A phenylalanine on a strand sits among the helices and loops that form this binding site. The target is a YafO family toxin from a type II toxin-antitoxin system in Comamonadaceae, and the binder is an 84-residue helical minibinder.

Target sequence: MPTVCTAVLRRQLVALGEDPDNFADEFNAWKAKGAAGEYDNYMFGKDGAYGTRLPQSLRHVHLVPLADAAALAAWNTQWFRRGRKVSDRALVYASDATHGHLLIFILNEPDAHRVARMQSPAAVTLMLKLAKIAERFIQDGAVIG

Starting binder: MRRRRAALAGFSEEQLRRLLRLVERLLAQTEAAADAFVENFEDEGEDEEELKEILKLFRRQAKAQRERIEMIEEELARREEERR

Predicted structure:
């Protein structure tokens, strides 16, 4: 399955010192494992859609915490226990059987969950924009971000 | 010592410097996202009011990240002063 990043995500990853193509390859390898991948990959944790306020096509997966030592310790504990790794840092993405995977945006710590709850006008606008990007990709493979 | 200082008290100097670099990368990531949305909105001709709303969110995130950088820098400076 092809895996591509939006222009926005490429900018985010480069700013973190990450190679976007390597990140996409790691995601593709993780996603290909299905349910087994949740516990067998250190970088990616809890995976799912958002709630009913957003399309099921808009998905997210929790990422290893970077600058939150307590969160990282909790992540490592779950990793060693083969438990569900959770954090306040998430990759937003879309998957489509025809077009592959589009990696859209990283919701950064400290408040990725608060943004995803869409409780402010700014958060609503951002999350709906991310949903539009996902739906366009699923419809015709277009990458509009 | 308040909650902020207690949160850093258990870190070594090396750990604080590593943490500082990581938060600086998070700030750079926030700024890169903001720049990219500005560029995409100009290219796509999208609603300027939507862009302004999204930028408010990134500005709040950047402010929090800068405050965290300041806290770490203050702790490092405090430890350097104690060595004099």

Every structure and binding effect here comes from computation, not experiment. Each round mutates the best binder so far, called the reference. Mutations come in groups, so no single one can take the credit or blame. Residues belong to the binder unless marked as the target's.

## Round 1: Positions 25, 54 and 68

R25 lies against target L16, I54 against target T125 and L126, and R68 hydrogen-bonds to the backbone of target A67. What do R25Y, I54G and R68N do?

Prediction: They are expected to hurt binding badly, and the binder cannot be reliably placed. Glycine may both empty a hydrophobic contact and loosen the third helix.

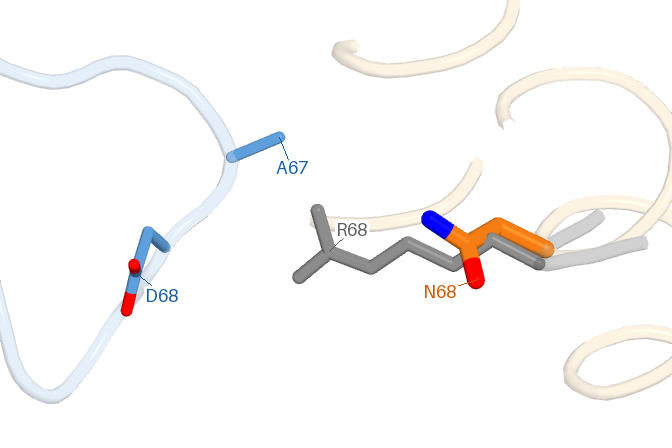
R68N near target A67 and D68, overlaid on the earlier pose, with the old side chain gray, the new one orange and target residues blue. Here and below, any dashes link polar atoms that lie close in one sampled model; the description keeps to bonds found in a majority of the models.

## Round 2: Positions 23, 50 and 54

V23 grazes target A67, while E50 and I54 share target T125. How do V23I, E50A and I54V fare?

Prediction: Binding is predicted to diminish sharply. I23 reaches target A67 and V54 keeps its partners, but A50 nearly loses target T125. Shortening both neighbors may leave that target helix poorly covered.

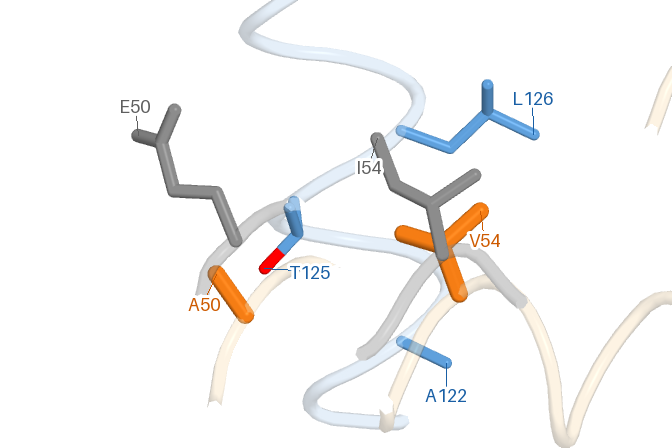
I54V and E50A beside target A122, T125 and L126.

## Round 3: Positions 22, 39, 54 and 57

L22 skims target L66 and A67, and E39 forms a salt bridge with target R11. I54 meets target T125 and L126, and L57 target V115 and A122. What follows from L22F, E39W, I54L and L57Y?

Prediction: The set is expected to hurt greatly. F22 gains contact and L54 keeps its partners, but Y57 trades target A122 for L126, and E50 leaves target T125. Losing the salt bridge probably contributes.

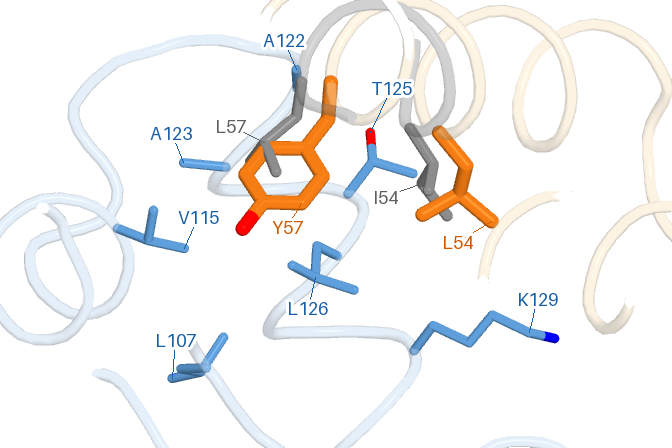
L57Y and I54L among target V115, A122, T125 and L126.

## Round 4: Positions 19, 35, 57 and 58

L19 touches target A67, D35 pairs with target R11, L57 meets target V115 and A122, and F58 rests on target F105. Will L19F, D35N, L57N and F58Q help or hurt?

Prediction: They are predicted to diminish binding steeply. F19 moves to target A69, and N35 loses the salt bridge. N57 hydrogen-bonds to target A122's backbone but leaves V115, while Q58 hardly reaches target F105. Paired amides probably suit this hydrophobic patch poorly.

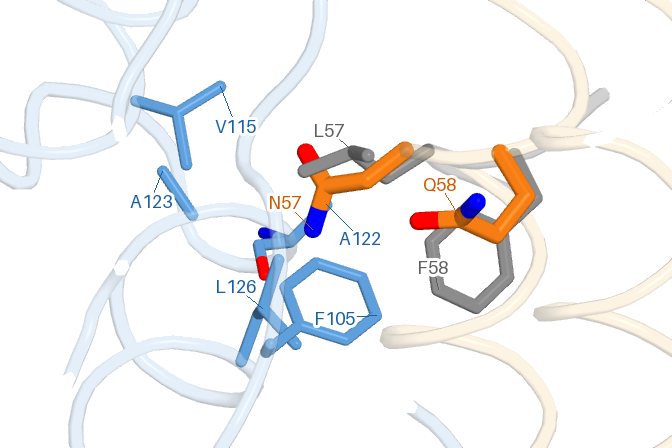
L57N and F58Q near target F105, V115, A122 and L126.

## Round 5: Positions 19, 39 and 46

L19 contacts target A67, E39 pairs with target R11, and E46 with target K129 and K132. What about L19E, E39R and E46I?

Prediction: A large loss of binding is expected. R39 sets a positive charge beside target R11, I46 finds no lasting partner, and E19 only brushes target A67. Repulsion and broken salt bridges are likely causes.

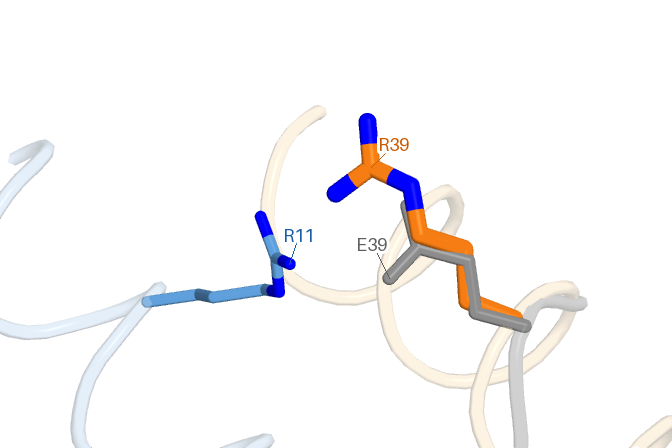
E39R next to target R11.

## Round 6: Positions 26, 29, 40 and 68

L26 touches target E109, and Q29 meets target Q12 and L16 while hydrogen-bonding to N108. N40 grazes target V8 and G145, and R68 holds target A67. How do L26I, Q29L, N40T and R68Y compare?

Prediction: They are expected to hurt severely. I26 and L29 keep their neighbors and T40 reaches target G145, but Y68 disengages. The hydrogen bonds from 29 and 68 disappear, which may contribute.

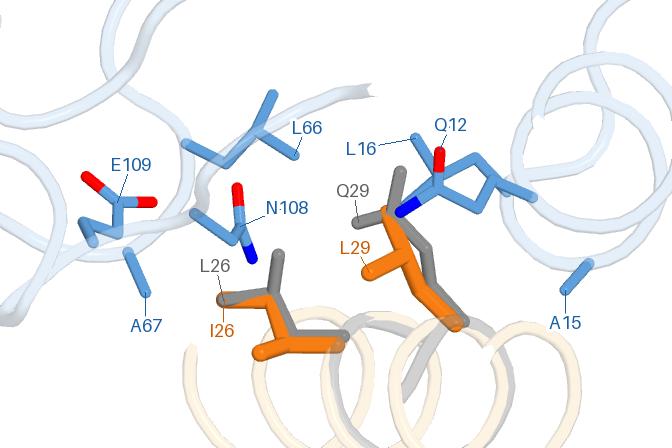
Q29L and L26I near target Q12, L16, N108 and E109.

## Round 7: Positions 25, 29, 33 and 35

R25 and Q29 share target L16, A33 faces target Q12 and F105, and D35 pairs with target R11. What happens with R25W, Q29N, A33H and D35Y?

Prediction: Binding is predicted to diminish drastically, with no trustworthy placement of the binder. One possibility is that histidine overfills the space alanine occupies.

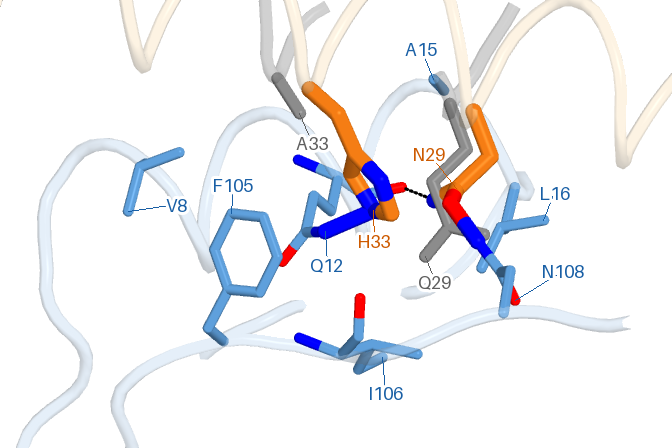
Q29N and A33H near target Q12, L16, F105 and N108.

## Round 8: Positions 36, 53 and 57

A36 faces target V8 and R11, E53 skims target P121, A122 and T125, and L57 meets target V115 and A122. What do A36F, E53Q and L57V bring?

Prediction: They are predicted to boost binding, and all are carried into a new reference. F36 additionally reaches target A7 and G145. Q53 settles against the residues E53 skimmed and hydrogen-bonds to target A122's backbone, while V57 adds target L126. The ring probably fills unused space, and valine may let the helices sit closer.

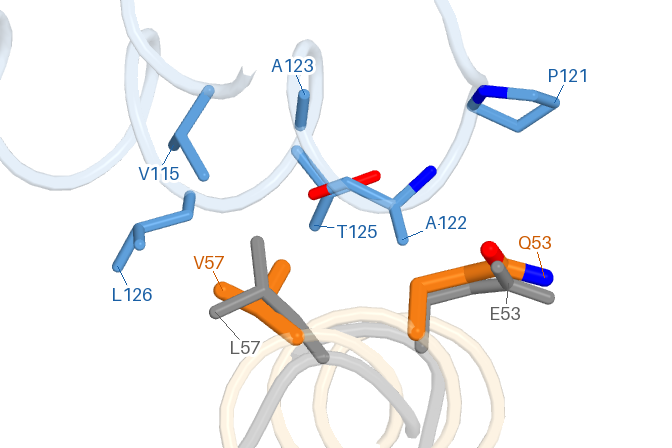
L57V and E53Q against target V115, P121, A122, T125 and L126.

## Round 9: Positions 22, 29 and 39

L22 grazes target L66 and A67, Q29 hydrogen-bonds to target N108, and E39 pairs with target R11. Where do L22M, Q29F and E39Y lead?

Prediction: They are expected to hurt considerably. M22 gains contact and F29 reaches target I106, but Y39 drifts free and A33 leaves target Q12. Crowding at 29 and the missing salt bridge could both matter.

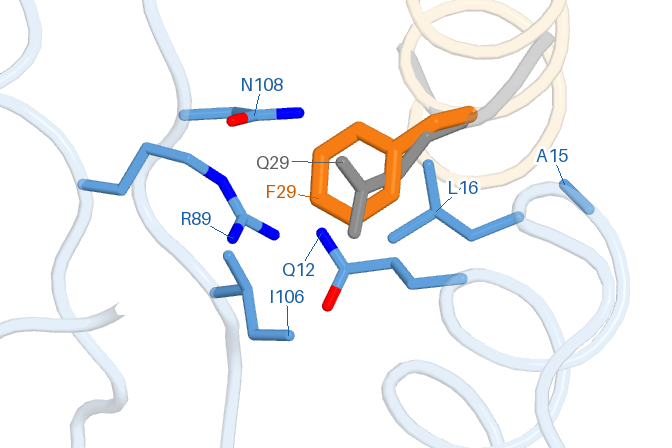
Q29F among target Q12, L16, I106 and N108.

## Round 10: Positions 25, 29 and 61

R25 touches target L16, while Q29 and Q61 both hydrogen-bond to target N108. What is the effect of R25F, Q29L and Q61L?

Prediction: The trio is predicted to diminish binding greatly. No dependable complex emerges, so contacts cannot explain why.

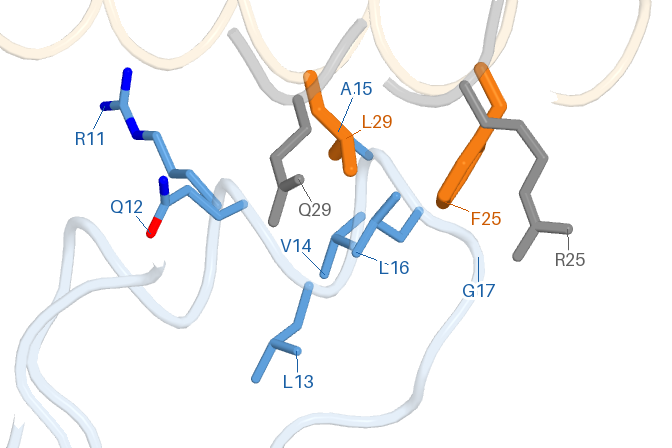
Q29L and R25F, overlaid on the earlier pose, near target Q12, A15 and L16.

## Round 11: Positions 11, 26, 39 and 58

F11 rests on target A69, L26 on target L66 and E109, and F58 on target F105 and L126. E39 pairs with target R11. How do F11M, L26N, E39Y and F58Y perform?

Prediction: They are expected to hurt heavily. N26 hydrogen-bonds to target N108 and E109 but leaves L66. M11 loosens, Y39 disengages and Y58 loses target L126. The new polar bonds apparently cannot repay the lost packing and charge pairing.

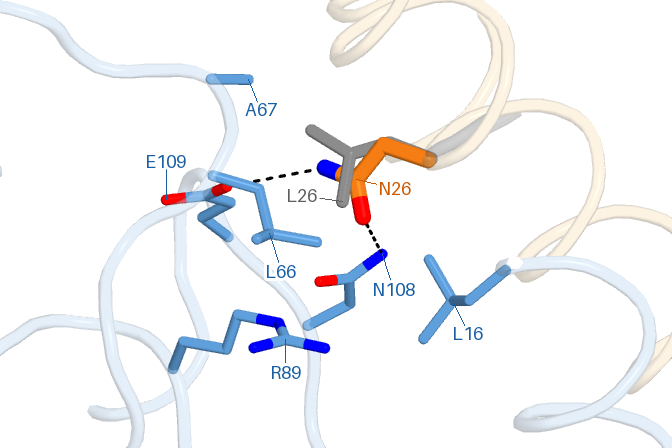
L26N near target L66, N108 and E109.

## Round 12: Positions 23, 37 and 50

V23 skims target A67, F37 lies against target K129, and E50 against target T125. What comes of V23T, F37K and E50Q?

Prediction: Binding is predicted to diminish markedly. T23 and Q50 both touch the target, but K37 has no stable partner and F36 slips off target A7 and G145. Lysine is probably unwelcome in hydrophobic surroundings near target K129's positive charge.

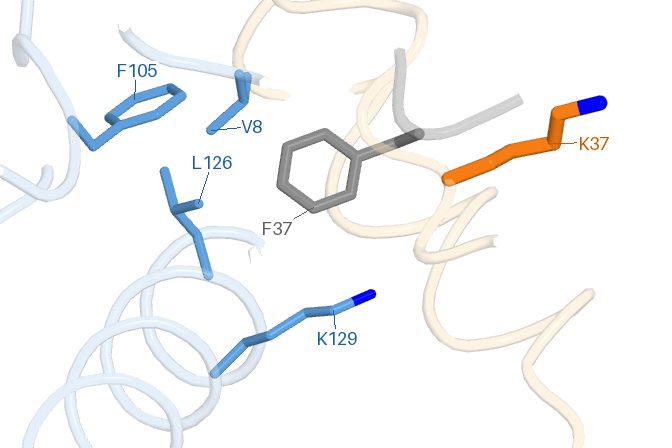
F37K near target V8, F105, L126 and K129.

## Round 13: Positions 4, 25, 60 and 68

R4 has no lasting partner, R25 touches target L16, R60 sits near target R114, and R68 hydrogen-bonds to target A67. Do R4Y, R25K, R60G and R68F change the picture?

Prediction: They are expected to hurt. Y4 brushes target D68, K25 loosens from target L16, and F68 keeps contact without the hydrogen bond. G60 removes a like-charge pairing, but glycine may weaken the helix.

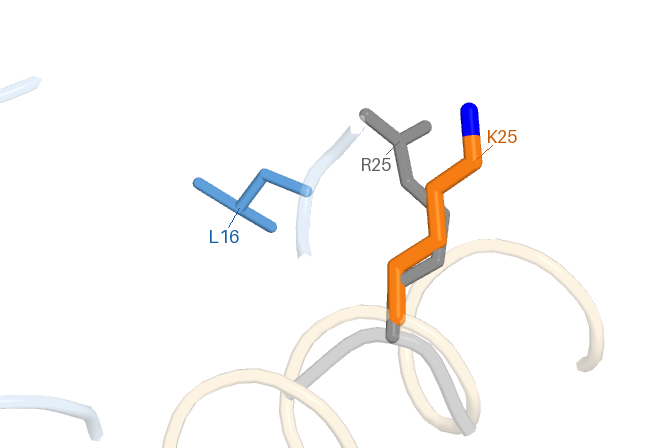
R25K beside target L16.

## Round 14: Positions 35, 57 and 64

D35 now only grazes target R11, V57 meets target V115, A122 and L126, and A64 touches target P110. What do D35N, V57T and A64N do?

Prediction: Binding is expected to stay about the same, and the reference stands. N35 still grazes target R11, T57 sits more loosely, and N64 leaves target P110. F37 regains target F105, perhaps compensating.

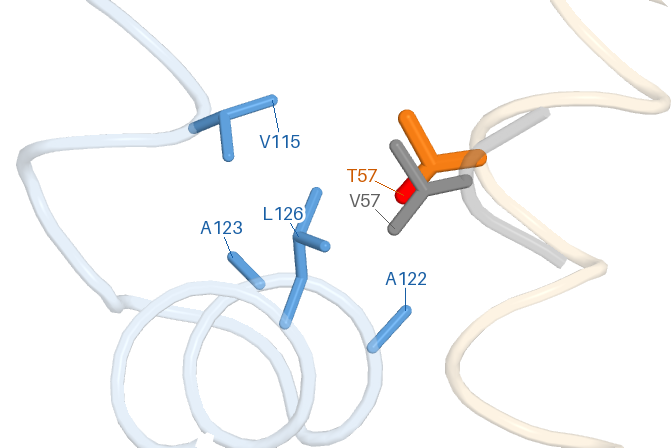
V57T near target V115, A122 and L126.

## Round 15: Positions 4, 22, 29 and 61

R4 is unengaged, L22 skims target L66 and A67, and Q29 and Q61 hydrogen-bond to target N108. How do R4Y, L22N, Q29A and Q61N fare?

Prediction: They are predicted to boost binding, and all join the reference. Y4 and N22 hydrogen-bond to the backbone of target A67 and L66, respectively. A29 keeps target Q12 and L16, while N61 makes only glancing contact. Both bonds to target N108 prove dispensable here, perhaps because the smaller side chains let the binder settle against the neighboring loop.

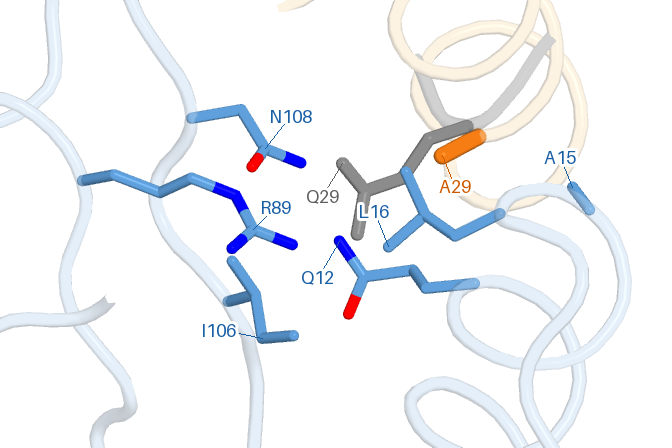
Q29A near target Q12, L16 and N108.

## Round 16: Positions 33, 36 and 65

A33 faces target F105, F36 spans target A7, V8, R11 and G145, and Q65 hydrogen-bonds to target E109's backbone. What follows from A33L, F36P and Q65H?

Prediction: They are expected to hurt substantially. L33 adds target V8 and Q12, but P36 keeps only target R11, and H65 loses the hydrogen bond. Proline probably distorts the helix as well as removing the aromatic contact.

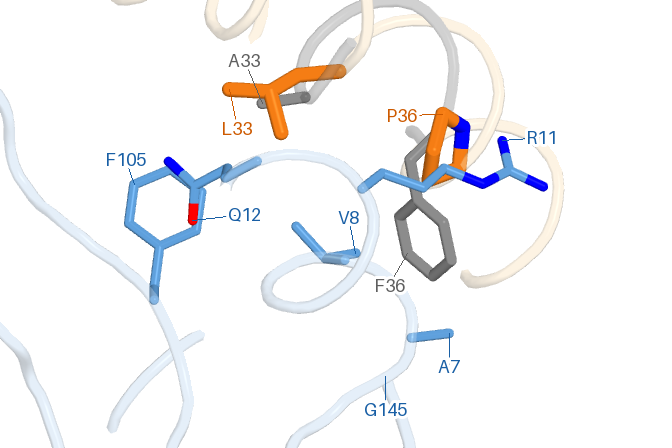
A33L and F36P near target V8, R11, Q12 and F105.

## What the target wants

The best design comes from round 15. It carries R4Y, L22N, Q29A, A36F, E53Q, L57V and Q61N, and has a confidently modelled interface.

Final binder: MRRYRAALAGFSEEQLRRLLRNVERLLAATEAAADFFVENFEDEGEDEEELKQILKVFRRNAKAQRERIEMIEEELARREEERR

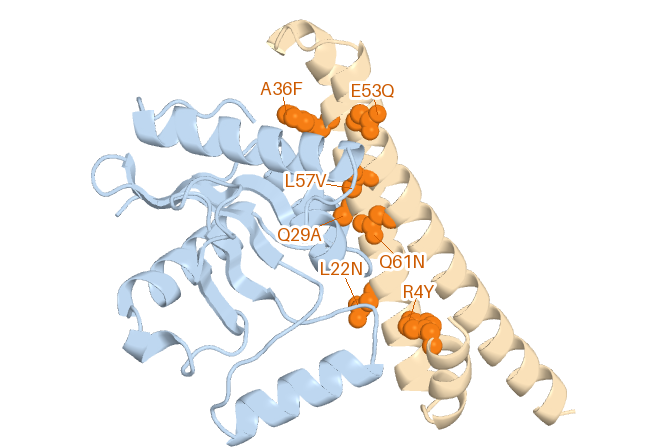
The final complex, with the target pale blue, the binder pale orange and the mutated side chains as orange spheres.

The predictions favor a hydrophobic center: F58, I54 and a compact V57 over target F105, L126 and V115, with F37 against target K129. Along the target's first helix, they favor an aromatic ring at 36 and small side chains at 29 and 33. L26 bridges that helix and the target's loops.

Around the edge, the favored design places acids at 39 and 46 against target R11 and K129. Its polar side chains at 4, 22, 53, 65 and 68 hydrogen-bond to the target's backbone.

With the caution that no mutation is tested alone, the predictions argue against positive charge at 37 or 39, bulky replacements at 29 or 33, and glycine or proline within the contacting helices. Every round that replaces R25, E39, I54, F58 or R68 is predicted to diminish binding, so these are best kept.